Interviewer: The target is a carrier domain-containing protein from a Bacteroidota bacterium: MSDKLKIEEALFAYVKENTYKETDSLTADTMLFVEGIFDSMGFALLLDHLEEAFGVSPDDDDLVEENFESINAIVAFIEKKRLSDS

The starting antibody Fv is: VH: EVQLVESGGDLVKPGGSLKLSCAASGFTFSVYNMSWVRQTPDKRLEWVATIRGRTGRKYYPDTVKGRFTISRDNAKNTLYLQMSSLKSEDTAMYYCTRGDSKRRYPNGGFDYWGQGTSVTVSS VL: NIMMTQSPSSLAVSAGEKVTMNCKSSQSLDGFQAFLYSIAWYQQKPGQSPKLLIYWVSNRYSGVPDRFTGSGSGTDFTLTISSVQTEDLAVYYCHQIHILGGSTFGGGTKLEIK

In silico complex, binder last:
Amino acid sequence: MSDKLKIEEALFAYVKENTYKETDSLTADTMLFVEGIFDSMGFALLLDHLEEAFGVSPDDDDLVEENFESINAIVAFIEKKRLSDS
Amino acid sequence: EVQLVESGGDLVKPGGSLKLSCAASGFTFSVYNMSWVRQTPDKRLEWVATIRGRTGRKYYPDTVKGRFTISRDNAKNTLYLQMSSLKSEDTAMYYCTRGDSKRRYPNGGFDYWGQGTSVTVSS
Amino acid sequence: NIMMTQSPSSLAVSAGEKVTMNCKSSQSLDGFQAFLYSIAWYQQKPGQSPKLLIYWVSNRYSGVPDRFTGSGSGTDFTLTISSVQTEDLAVYYCHQIHILGGSTFGGGTKLEIK
């Protein structure tokens, strides 16, 4: 399983465990904040999870919607941060 | 019953050092973010440090960065604030506060405050 | 850094009157910015530590009477006491908590009962 696919699978599991919303229709492109999958507390917990599980910590400039709006966006963000940390 | 008890406040001279402690009980200390907030004589509140429960990451405003160090001992349920290079503007009542839990839906604020410990920095 | 400006700095009312106090953020808390910050309100009675009243803009903390209401969006946030009681004599602080761990308090509003 590729690193990208492993990250995606882990994020699907995390989102399903950490929302009050129905996730039967969840895809990698689902708009997590627009569709109410996460609220502000959900976002705070997601950031902690990214550090714990993937070793990435956003700085102030990273806190933009395009980096976190969907599972695909978060996968791309993780990959980008890992490259810049190397 | 949640309790936070601060200690270690004292009168110190400018340039001095002081270490504050906060004994926590009645909750699972290790999963909560903990903070120090100070109240100056004019009654203004100022956040001075936060330590996250799960990651141990530490955050400070520029006013104290490099001079203050927050730390915790989860085995002893104790929060600390090491203060150095103290200035007269550091004179305040220092409160230990409980913040969000990283494993639960947090209430979005500092829901428990101790009684405070008084620090006076004077010549 | 976001600054929180509270107004008025003090006010005096009779018991039973409605009180409104305001907190203004230097930066708009709309759209995605709203996910980066939490807004809280605290009551500090004379000689006591602050106590949490309102979190996440409008949610009453456990045990807080119905007369306390938080509201607002964007830059403007309000604490309202619908019918002030004598035990409400206190200083009230708004508080903004950034998701990365920083926070800022307003300067406080002192409520006196005539």
């Amino acid at each position: 399983m590729s690193d990208k696919l492993k990250i995606e699978e882990a994020l699907f599991a995390y989102v399903k465990e950490n929302t009050y919303k129905e996730t039967d229709s969840l895809t990698a492109d689902t708009m997590l904040f627009v569709e109410g999958i996460f609220d502000s507390m959900g976002f705070a917990l997601l950031l902690d999870h990214l550090e714990e599980a993937f070793g990435v910590s956003p700085d102030d400039d990273d806190l933009v919607e395009e980096n976190f709006e969907s599972i695909n966006a978060i996968v791309a963000f993780i990959e980008k941060k890992r490259l810049s940390d190397s | 019953e949640v309790q936070l008890v601060e200690s270690g406040g004292d009168l110190v001279k400018p340039g001095g050092s002081l270490k504050l402690s906060c004994a926590a009980s009645g909750f699972t200390f290790s999963v909560y973010n903990m903070s120090w907030v100070r109240q100056t004589p004019d009654k203004r509140l100022e956040w001075v440090a936060t330590i996250r429960g799960r990651t141990g990451r530490k955050y400070y405003p520029d006013t104290v960065k490099g001079r203050f160090t927050i730390s915790r001992d989860n085995a002893k349920n104790t929060l600390y604030l090491q203060m150095s290079s103290l200035k007269s503007e550091d004179t305040a009542m220092y409160y230990c506060t409980r913040g969000d839990s990283k494993r639960r839906y947090p209430n979005g604020g500092f829901d428990y405050w101790g009684q405070g410990t008084s620090v006076t920095v004077s010549s | 850094n976001i600054m929180m400006t509270q107004s008025p700095s003090s006010l005096a009312v009779s018991a039973g009157e409605k009180v409104t106090m305001n907190c203004k953020s230097s930066q708009s808390l709309d759209g995605f910015q709203a996910f980066l910050y939490s807004i809280a309100w605290y009551q500090q009675k004379p000689g006591q530590s602050p106590k949490l009243l309102i979190y996440w803009v409008s949610n009453r903390y456990s045990g807080v009477p119905d007369r306390f209401t938080g509201s607002g969006s964007g830059t403007d946030f309000t604490l309202t006491i619908s019918s002030v009681q004598t035990e409400d004599l206190a200083v009230y602080y708004c508080h903004q908590i950034h998701i990365l761990g920083g926070s800022t308090f307003g300067g406080g509003t002192k409520l006196e009962i005539k």

Designer: Every structure and effect on binding here is a computed estimate, plausible perhaps, but not measured.

Interviewer: Take H:R57Y, L:F35P and L:L36F, with H: and L: marking the sequentially numbered heavy and light chains, and target residues unprefixed. H:R57 grazes S57, L:F35 rests on F33, D39 and S40, and L:L36 on F43 and L63. What would you anticipate for binding?

Designer: A large predicted decline, so the starting design stays the parent. No reliable pose emerges. Proline may distort CDR-L1, or phenylalanine may crowd L:36, but their effects can't be separated.

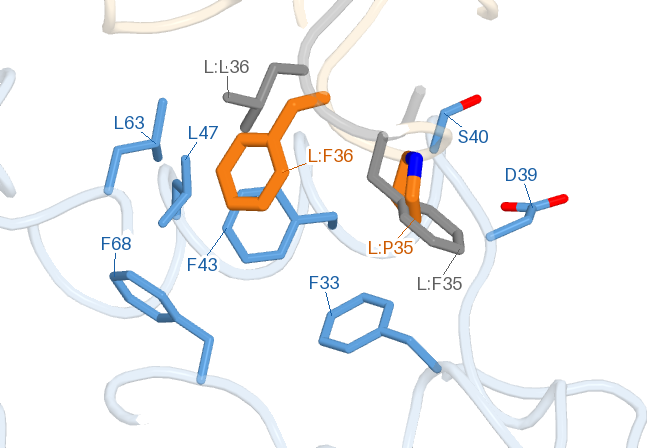
L:F35P and L:L36F near F33, S40, F43 and L63, with old side chains gray, new ones orange and target residues blue. Dashes in these pictures mark polar contacts in a single prediction; the description keeps to bonds found in a majority of the models.

Interviewer: Explain what H:R104F, H:P106R, L:F32Y and L:F35M do. H:R104 and H:P106 skim L45 and M41 respectively, L:F32 lies against F33, F43, V64 and E65, and L:F35 against F33, D39 and S40.

Designer: They impair predicted binding. H:R106 forms a salt bridge with D48, L:Y32 hydrogen-bonds to the L63 backbone, and L:M35 adds F43. These apparent gains don't explain the decline.

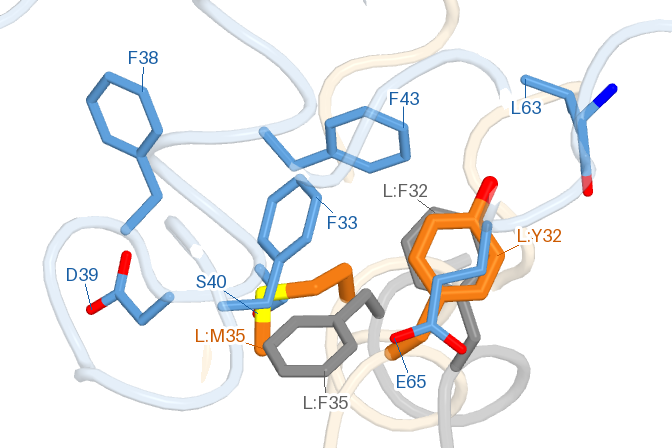
L:F32Y and L:F35M beside F33, S40, F43, L63 and E65.

Interviewer: What does H:Y105E do to affinity? This CDR-H3 tyrosine has no lasting target contact.

Designer: It leaves predicted affinity about the same, and isn't kept. The glutamate finds no partner either, which may be why, although H:R54 gains a salt bridge with D48.

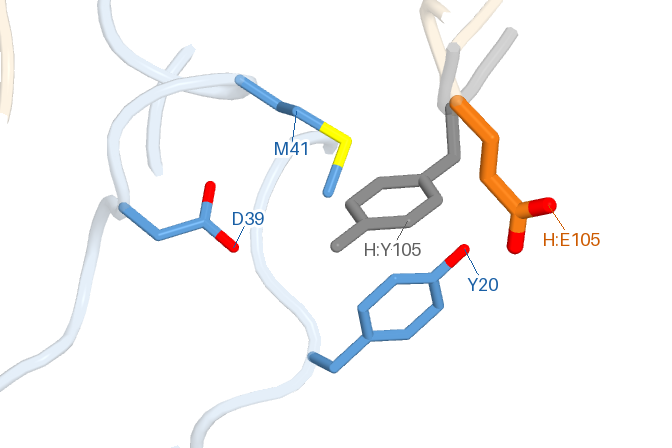
H:Y105E with Y20, D39 and M41.

Interviewer: Suppose you try H:Y105R, L:F32H, L:L36I and L:I99V. H:Y105 is free, while those light-chain residues all touch F43, and L:I99 also meets A44 and L47. What would you expect?

Designer: A decline in modelled binding. L:H32 hydrogen-bonds to the target backbone, but it, L:I36 and L:V99 all lose F43. New polar contacts probably don't repay uncovering that hydrophobic ring.

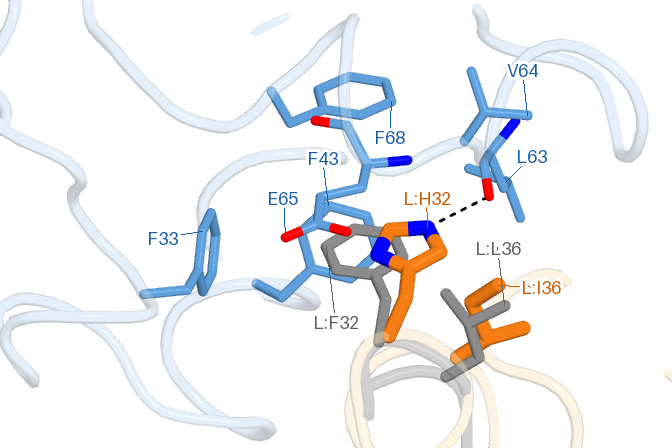
L:F32H and L:L36I near F43, L63, V64 and E65.

Interviewer: Explain the effect of H:R52N, L:F32W and L:L36M. H:R52 brushes D48, while L:F32 and L:L36 share the patch around F43.

Designer: Predicted binding is essentially unchanged, so the parent stays. L:W32 adds F68 and a hydrogen bond to the L63 backbone, but L:M36 loses F43 and H:N52 has no stable contact. Gains and losses may cancel.

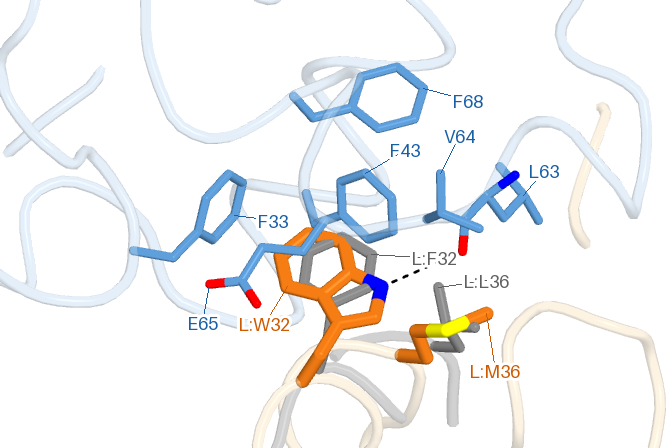
L:F32W and L:L36M among F33, F43, L63 and F68.

Interviewer: What do H:G99S, H:R103S, H:G108W and L:F35L do to affinity? None of those CDR-H3 residues holds the target, and L:F35 covers F33, D39 and S40.

Designer: They raise predicted affinity, and this mutant becomes the parent. H:W108 lies on M41 and L45, H:S103 hydrogen-bonds to D48, and L:L35 trades D39 for F43. H:S99 stays unengaged. Tryptophan plausibly buries hydrophobic surface that glycine can't reach, though no edit is isolated.

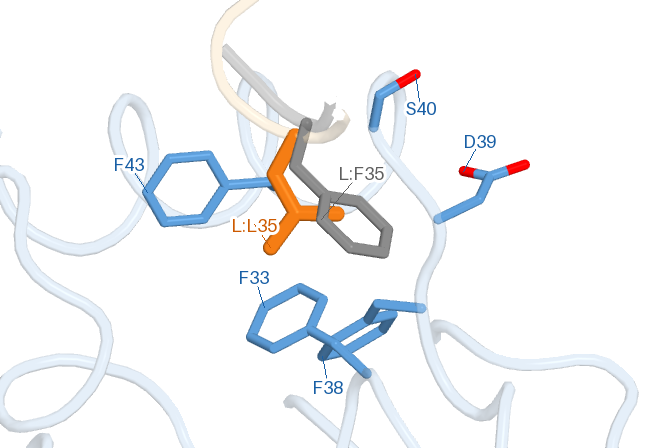
L:F35L beside F33, D39, S40 and F43.

Interviewer: H:K102 makes no stable contact in this parent. What would you anticipate from H:K102Y?

Designer: Essentially no predicted change, so lysine stays. The tyrosine reaches L45, apparently adding too little to matter.

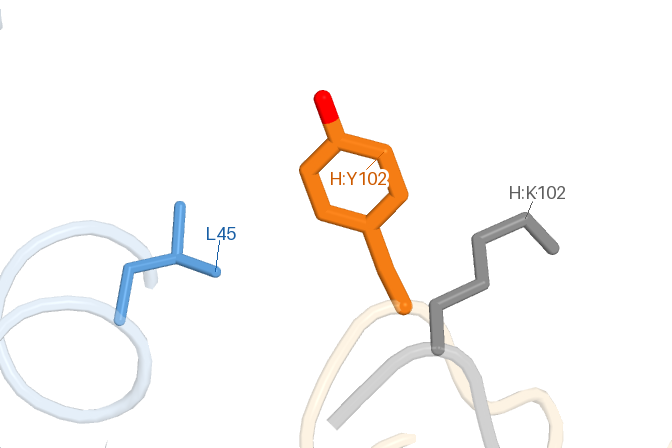
H:K102Y with L45.

Interviewer: Explain what H:Y105E, H:W108L and L:L35Y do. H:Y105 now lies on L47 and D48 and hydrogen-bonds to E51. H:W108 covers M41 and L45, and L:L35 meets F33, S40 and F43.

Designer: They leave computed binding about level and aren't carried forward. The pose shifts, H:L108 comes off the target, and H:E105 meets M41. Salt bridges from H:R52 to D48 and H:R54 to E52 may offset the lost packing.

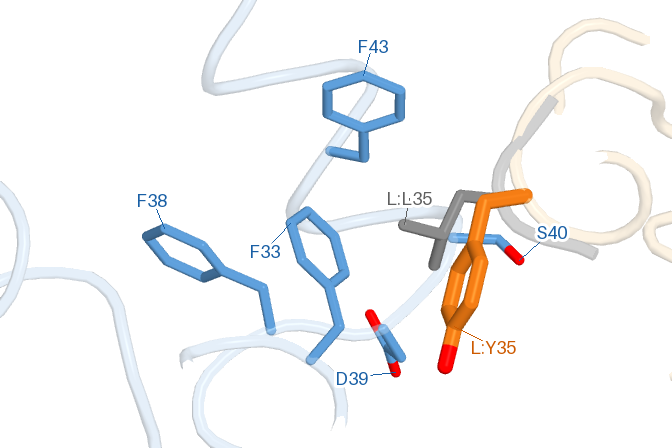
L:L35Y near F33, D39, S40 and F43.

Interviewer: What happens to affinity with H:R104F, H:Y105L, L:L36F and L:I99Y? The heavy-chain pair engages D48 and E51, L:L36 touches L63, and L:I99 sits against F43, A44 and L47.

Designer: Predicted affinity falls sharply, with no trustworthy pose to inspect. Rings at L:36 and L:99 may be too bulky, and leucine can't make H:Y105's hydrogen bond, but either explanation is conjecture.

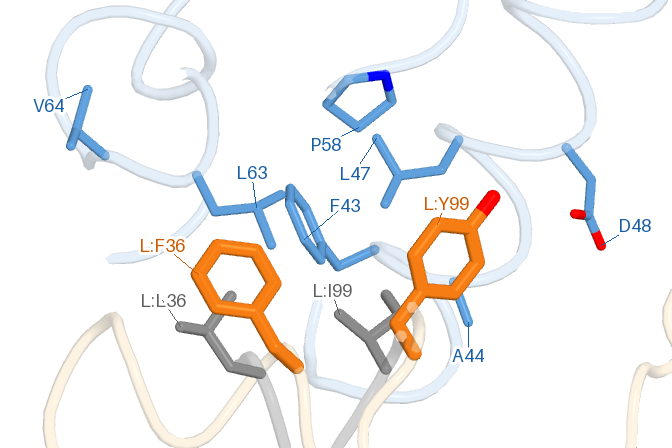
L:I99Y and L:L36F with F43, A44, L47 and L63.

Interviewer: If you try L:G102R, at a CDR-L3 glycine with no lasting contact, what would you expect?

Designer: A predicted improvement, making this the parent. L:R102 forms a salt bridge with D60, so placing a long, positive side chain within reach of that acid is the likely reason. Elsewhere, H:R52 pairs with E51 and H:R104 with D48, while H:R57 releases D59 and H:S103 releases D48.

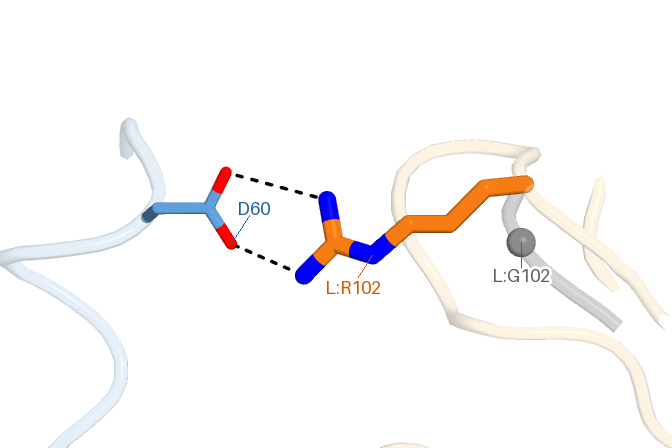
L:G102R with D60.

Interviewer: Explain what H:K102Y does in this parent, where the lysine is still unengaged.

Designer: It impairs predicted binding. The tyrosine finds no stable partner, H:R104 loses its salt bridge with D48, and L:I99 loses L63. The harm therefore seems indirect, perhaps through a rearranged loop.

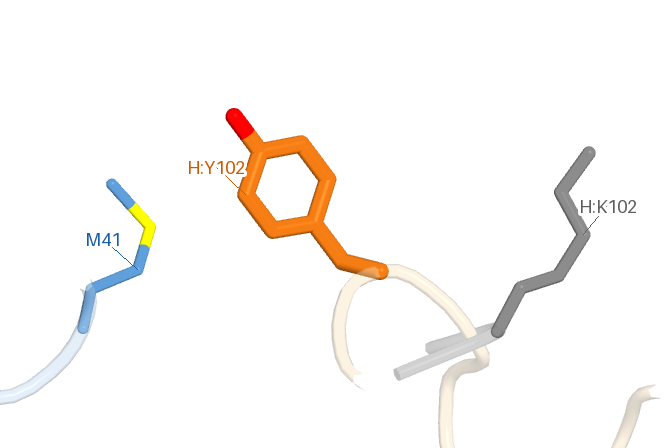
H:K102Y near M41, with the parent laid onto the mutant's pose.

Interviewer: What do H:S101F, H:N107T and L:L36A do to affinity? H:S101 is free, H:N107 just reaches A44, and L:L36 rests on L63.

Designer: They reduce predicted affinity. H:F101 only grazes A44, while H:T107 and L:A36 hold nothing. The pose shifts and H:R104 lets go of D48, a loss that H:R52's new salt bridge there may not cover.

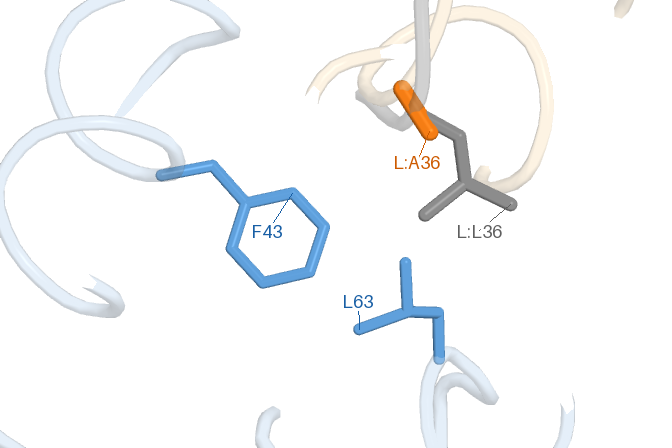
L:L36A beside F43 and L63.

Interviewer: And what would you anticipate from H:S101F, H:K102Y and L:L36A? The serine and lysine are unengaged, and the leucine touches L63.

Designer: An improvement in modelled binding, and all three edits carry forward. In a shifted pose, H:Y102 lies on L45 and D48 and hydrogen-bonds to D48. H:R52 moves from E51 to D48, and H:R54 pairs with E52. H:F101 and L:A36 merely brush A44 and F43, respectively.

On the same parent, the tyrosine alone is unfavorable, as are the other two edits alongside H:N107T. Together they presumably permit a pose in which the tyrosine and the CDR-H2 arginines fit the acidic helix.

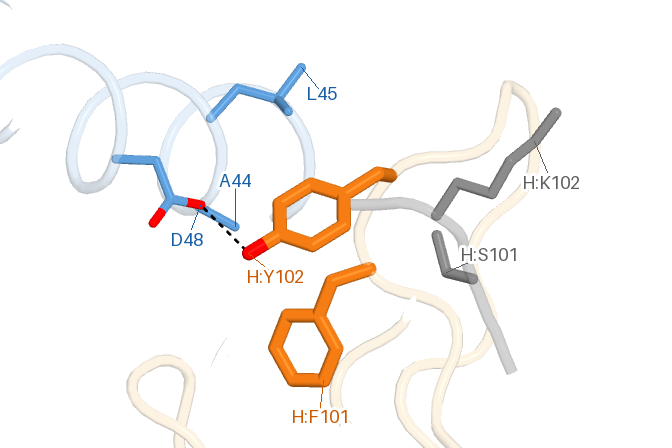
H:K102Y and H:S101F near A44, L45 and D48, with the preceding parent laid onto the mutant's pose.

Interviewer: Explain the effect of H:R57Y, H:R104I and L:I99V. H:R57 now pairs with E51 and hydrogen-bonds to S57, H:R104 hydrogen-bonds to Y20, and L:I99 meets F43, A44 and L47.

Designer: They severely impair predicted binding. H:Y57 still touches E51 and S57 but loses the polar bonds, and H:I104 only skims M41. L:V99 keeps the same partners, so I suspect the missing arginines, without being able to clear valine.

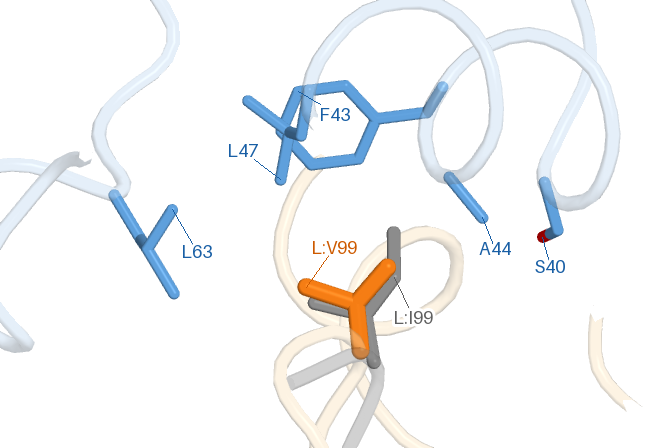
L:I99V among F43, A44 and L47.

Interviewer: What do H:S103T, L:F32Y and L:I99P do to affinity? H:S103 grazes M41, L:F32 nestles among F33, F43, V64, E65 and F68, and L:I99 covers F43, A44 and L47.

Designer: They greatly reduce predicted affinity, and no dependable pose results. Proline could bend CDR-L3 away from the hydrophobic patch, though the other edits may contribute.

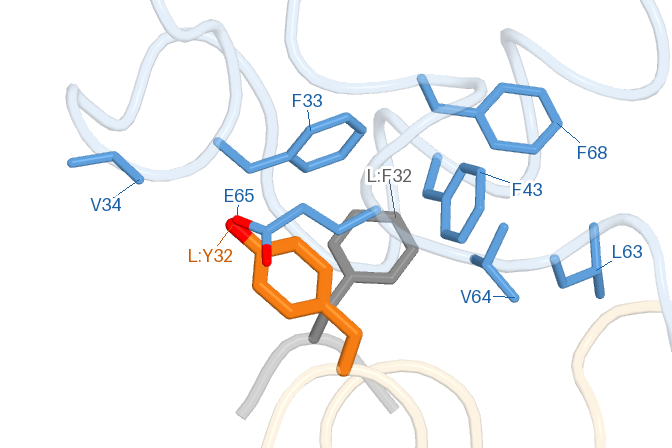
L:F32Y near F33, F43, V64 and F68, with the mutant laid onto the parent's pose.

Interviewer: What would you expect from H:Y102W, H:R104H and L:R102H? The parent's residues bond to D48, Y20 and D60, respectively.

Designer: A predicted decline. H:W102 keeps L45 but loses D48, H:H104 only brushes Y20 and M41, and L:H102 makes a hydrogen bond to D60 in place of the salt bridge. Histidine, shorter and mostly neutral, probably substitutes poorly for arginine, and tryptophan lacks tyrosine's hydroxyl.

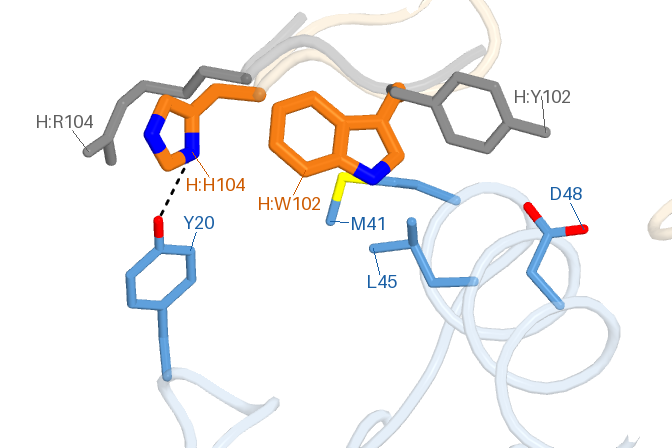
H:Y102W and H:R104H with Y20, M41, L45 and D48.

Interviewer: Explain what H:R54G does. The arginine lies on D48 and forms a salt bridge with E52.

Designer: It strongly impairs predicted binding. Glycine holds nothing, H:T55 comes off D48, and H:Y102 loses its hydrogen bond there, though the light chain gains some packing. As a lone edit, it suggests that H:R54 both supplies a charge pair and steadies its neighbors.

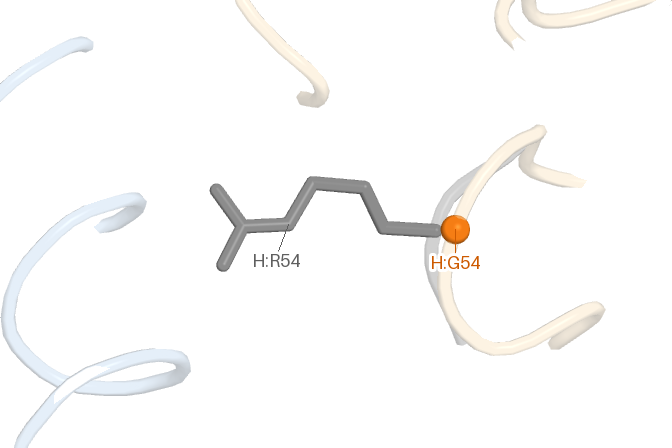
H:R54G, with the parent laid onto the mutant's pose and no target residue near enough to draw.

Interviewer: What do H:R52L, H:R54G, L:L35H and L:R102H do to affinity? The arginines pair with D48, E52 and D60, respectively. L:L35 touches F33 and D39, and its backbone bonds to S40.

Designer: They lower predicted affinity greatly. The pose shifts, and the former arginine positions all disengage. L:H35 hydrogen-bonds to S40 and H:R104 picks up D48, but that apparently can't replace the lost charge pairs.

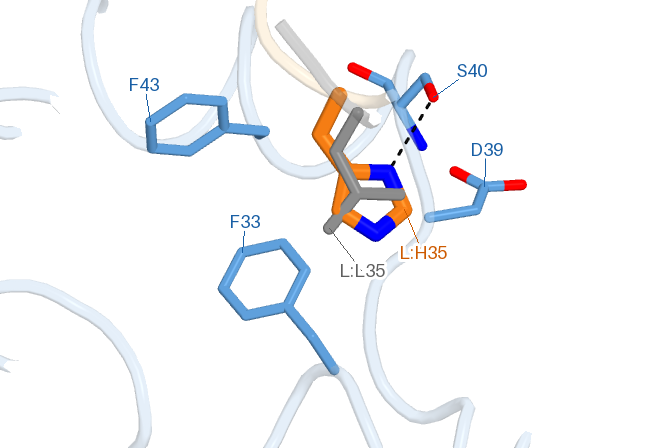
L:L35H beside F33, D39, S40 and F43.

Interviewer: Which design comes out best overall?

Designer: The current parent, predicted to bind far better than the start. It carries H:G99S, H:S101F, H:K102Y, H:R103S, H:G108W, L:F35L, L:L36A and L:G102R, and its interface is modelled with confidence.

Its sequence is: VH: EVQLVESGGDLVKPGGSLKLSCAASGFTFSVYNMSWVRQTPDKRLEWVATIRGRTGRKYYPDTVKGRFTISRDNAKNTLYLQMSSLKSEDTAMYYCTRSDFYSRYPNWGFDYWGQGTSVTVSS VL: NIMMTQSPSSLAVSAGEKVTMNCKSSQSLDGFQALAYSIAWYQQKPGQSPKLLIYWVSNRYSGVPDRFTGSGSGTDFTLTISSVQTEDLAVYYCHQIHILGRSTFGGGTKLEIK

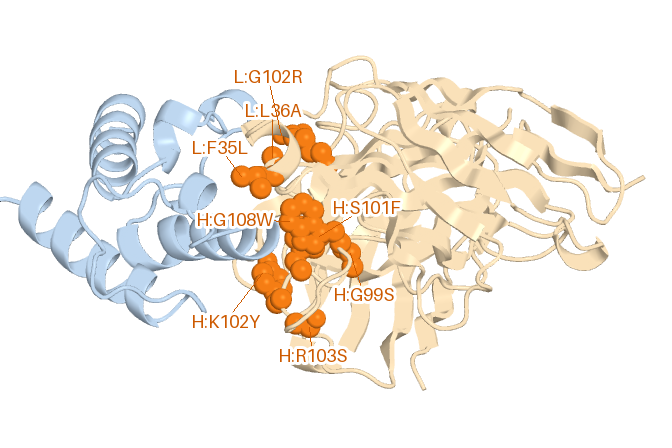
The whole final complex, with the target pale blue, the binder pale orange and side chains that differ from the start as orange spheres.

Interviewer: What does this target want from a binder?

Designer: The predictions favor arginines facing its acids: H:R52 at D48, H:R54 at E52, H:R57 at E51 and L:R102 at D60. Single edits support H:R54 and L:R102 most directly.

They also favor hydrophobic cover around F33 and F43, with an aromatic ring at L:32, leucine at L:35 and isoleucine at L:99, while L:L100 covers L63. In CDR-H3, H:P106 and H:W108 rest on M41 and S40, and H:R104 bonds to Y20. Tyrosine at H:102 suits the boundary between L45 and D48, but helps only in combination with other edits.

They argue against replacing the paired arginines of this final interface with neutral residues. Proline at L:35 or L:99 and aromatic rings at L:36 or L:99 also look unfavorable, though that evidence comes only from combined edits. Extra contacts alone don't ensure better predicted binding, so each edit needs judging in the parent that will carry it.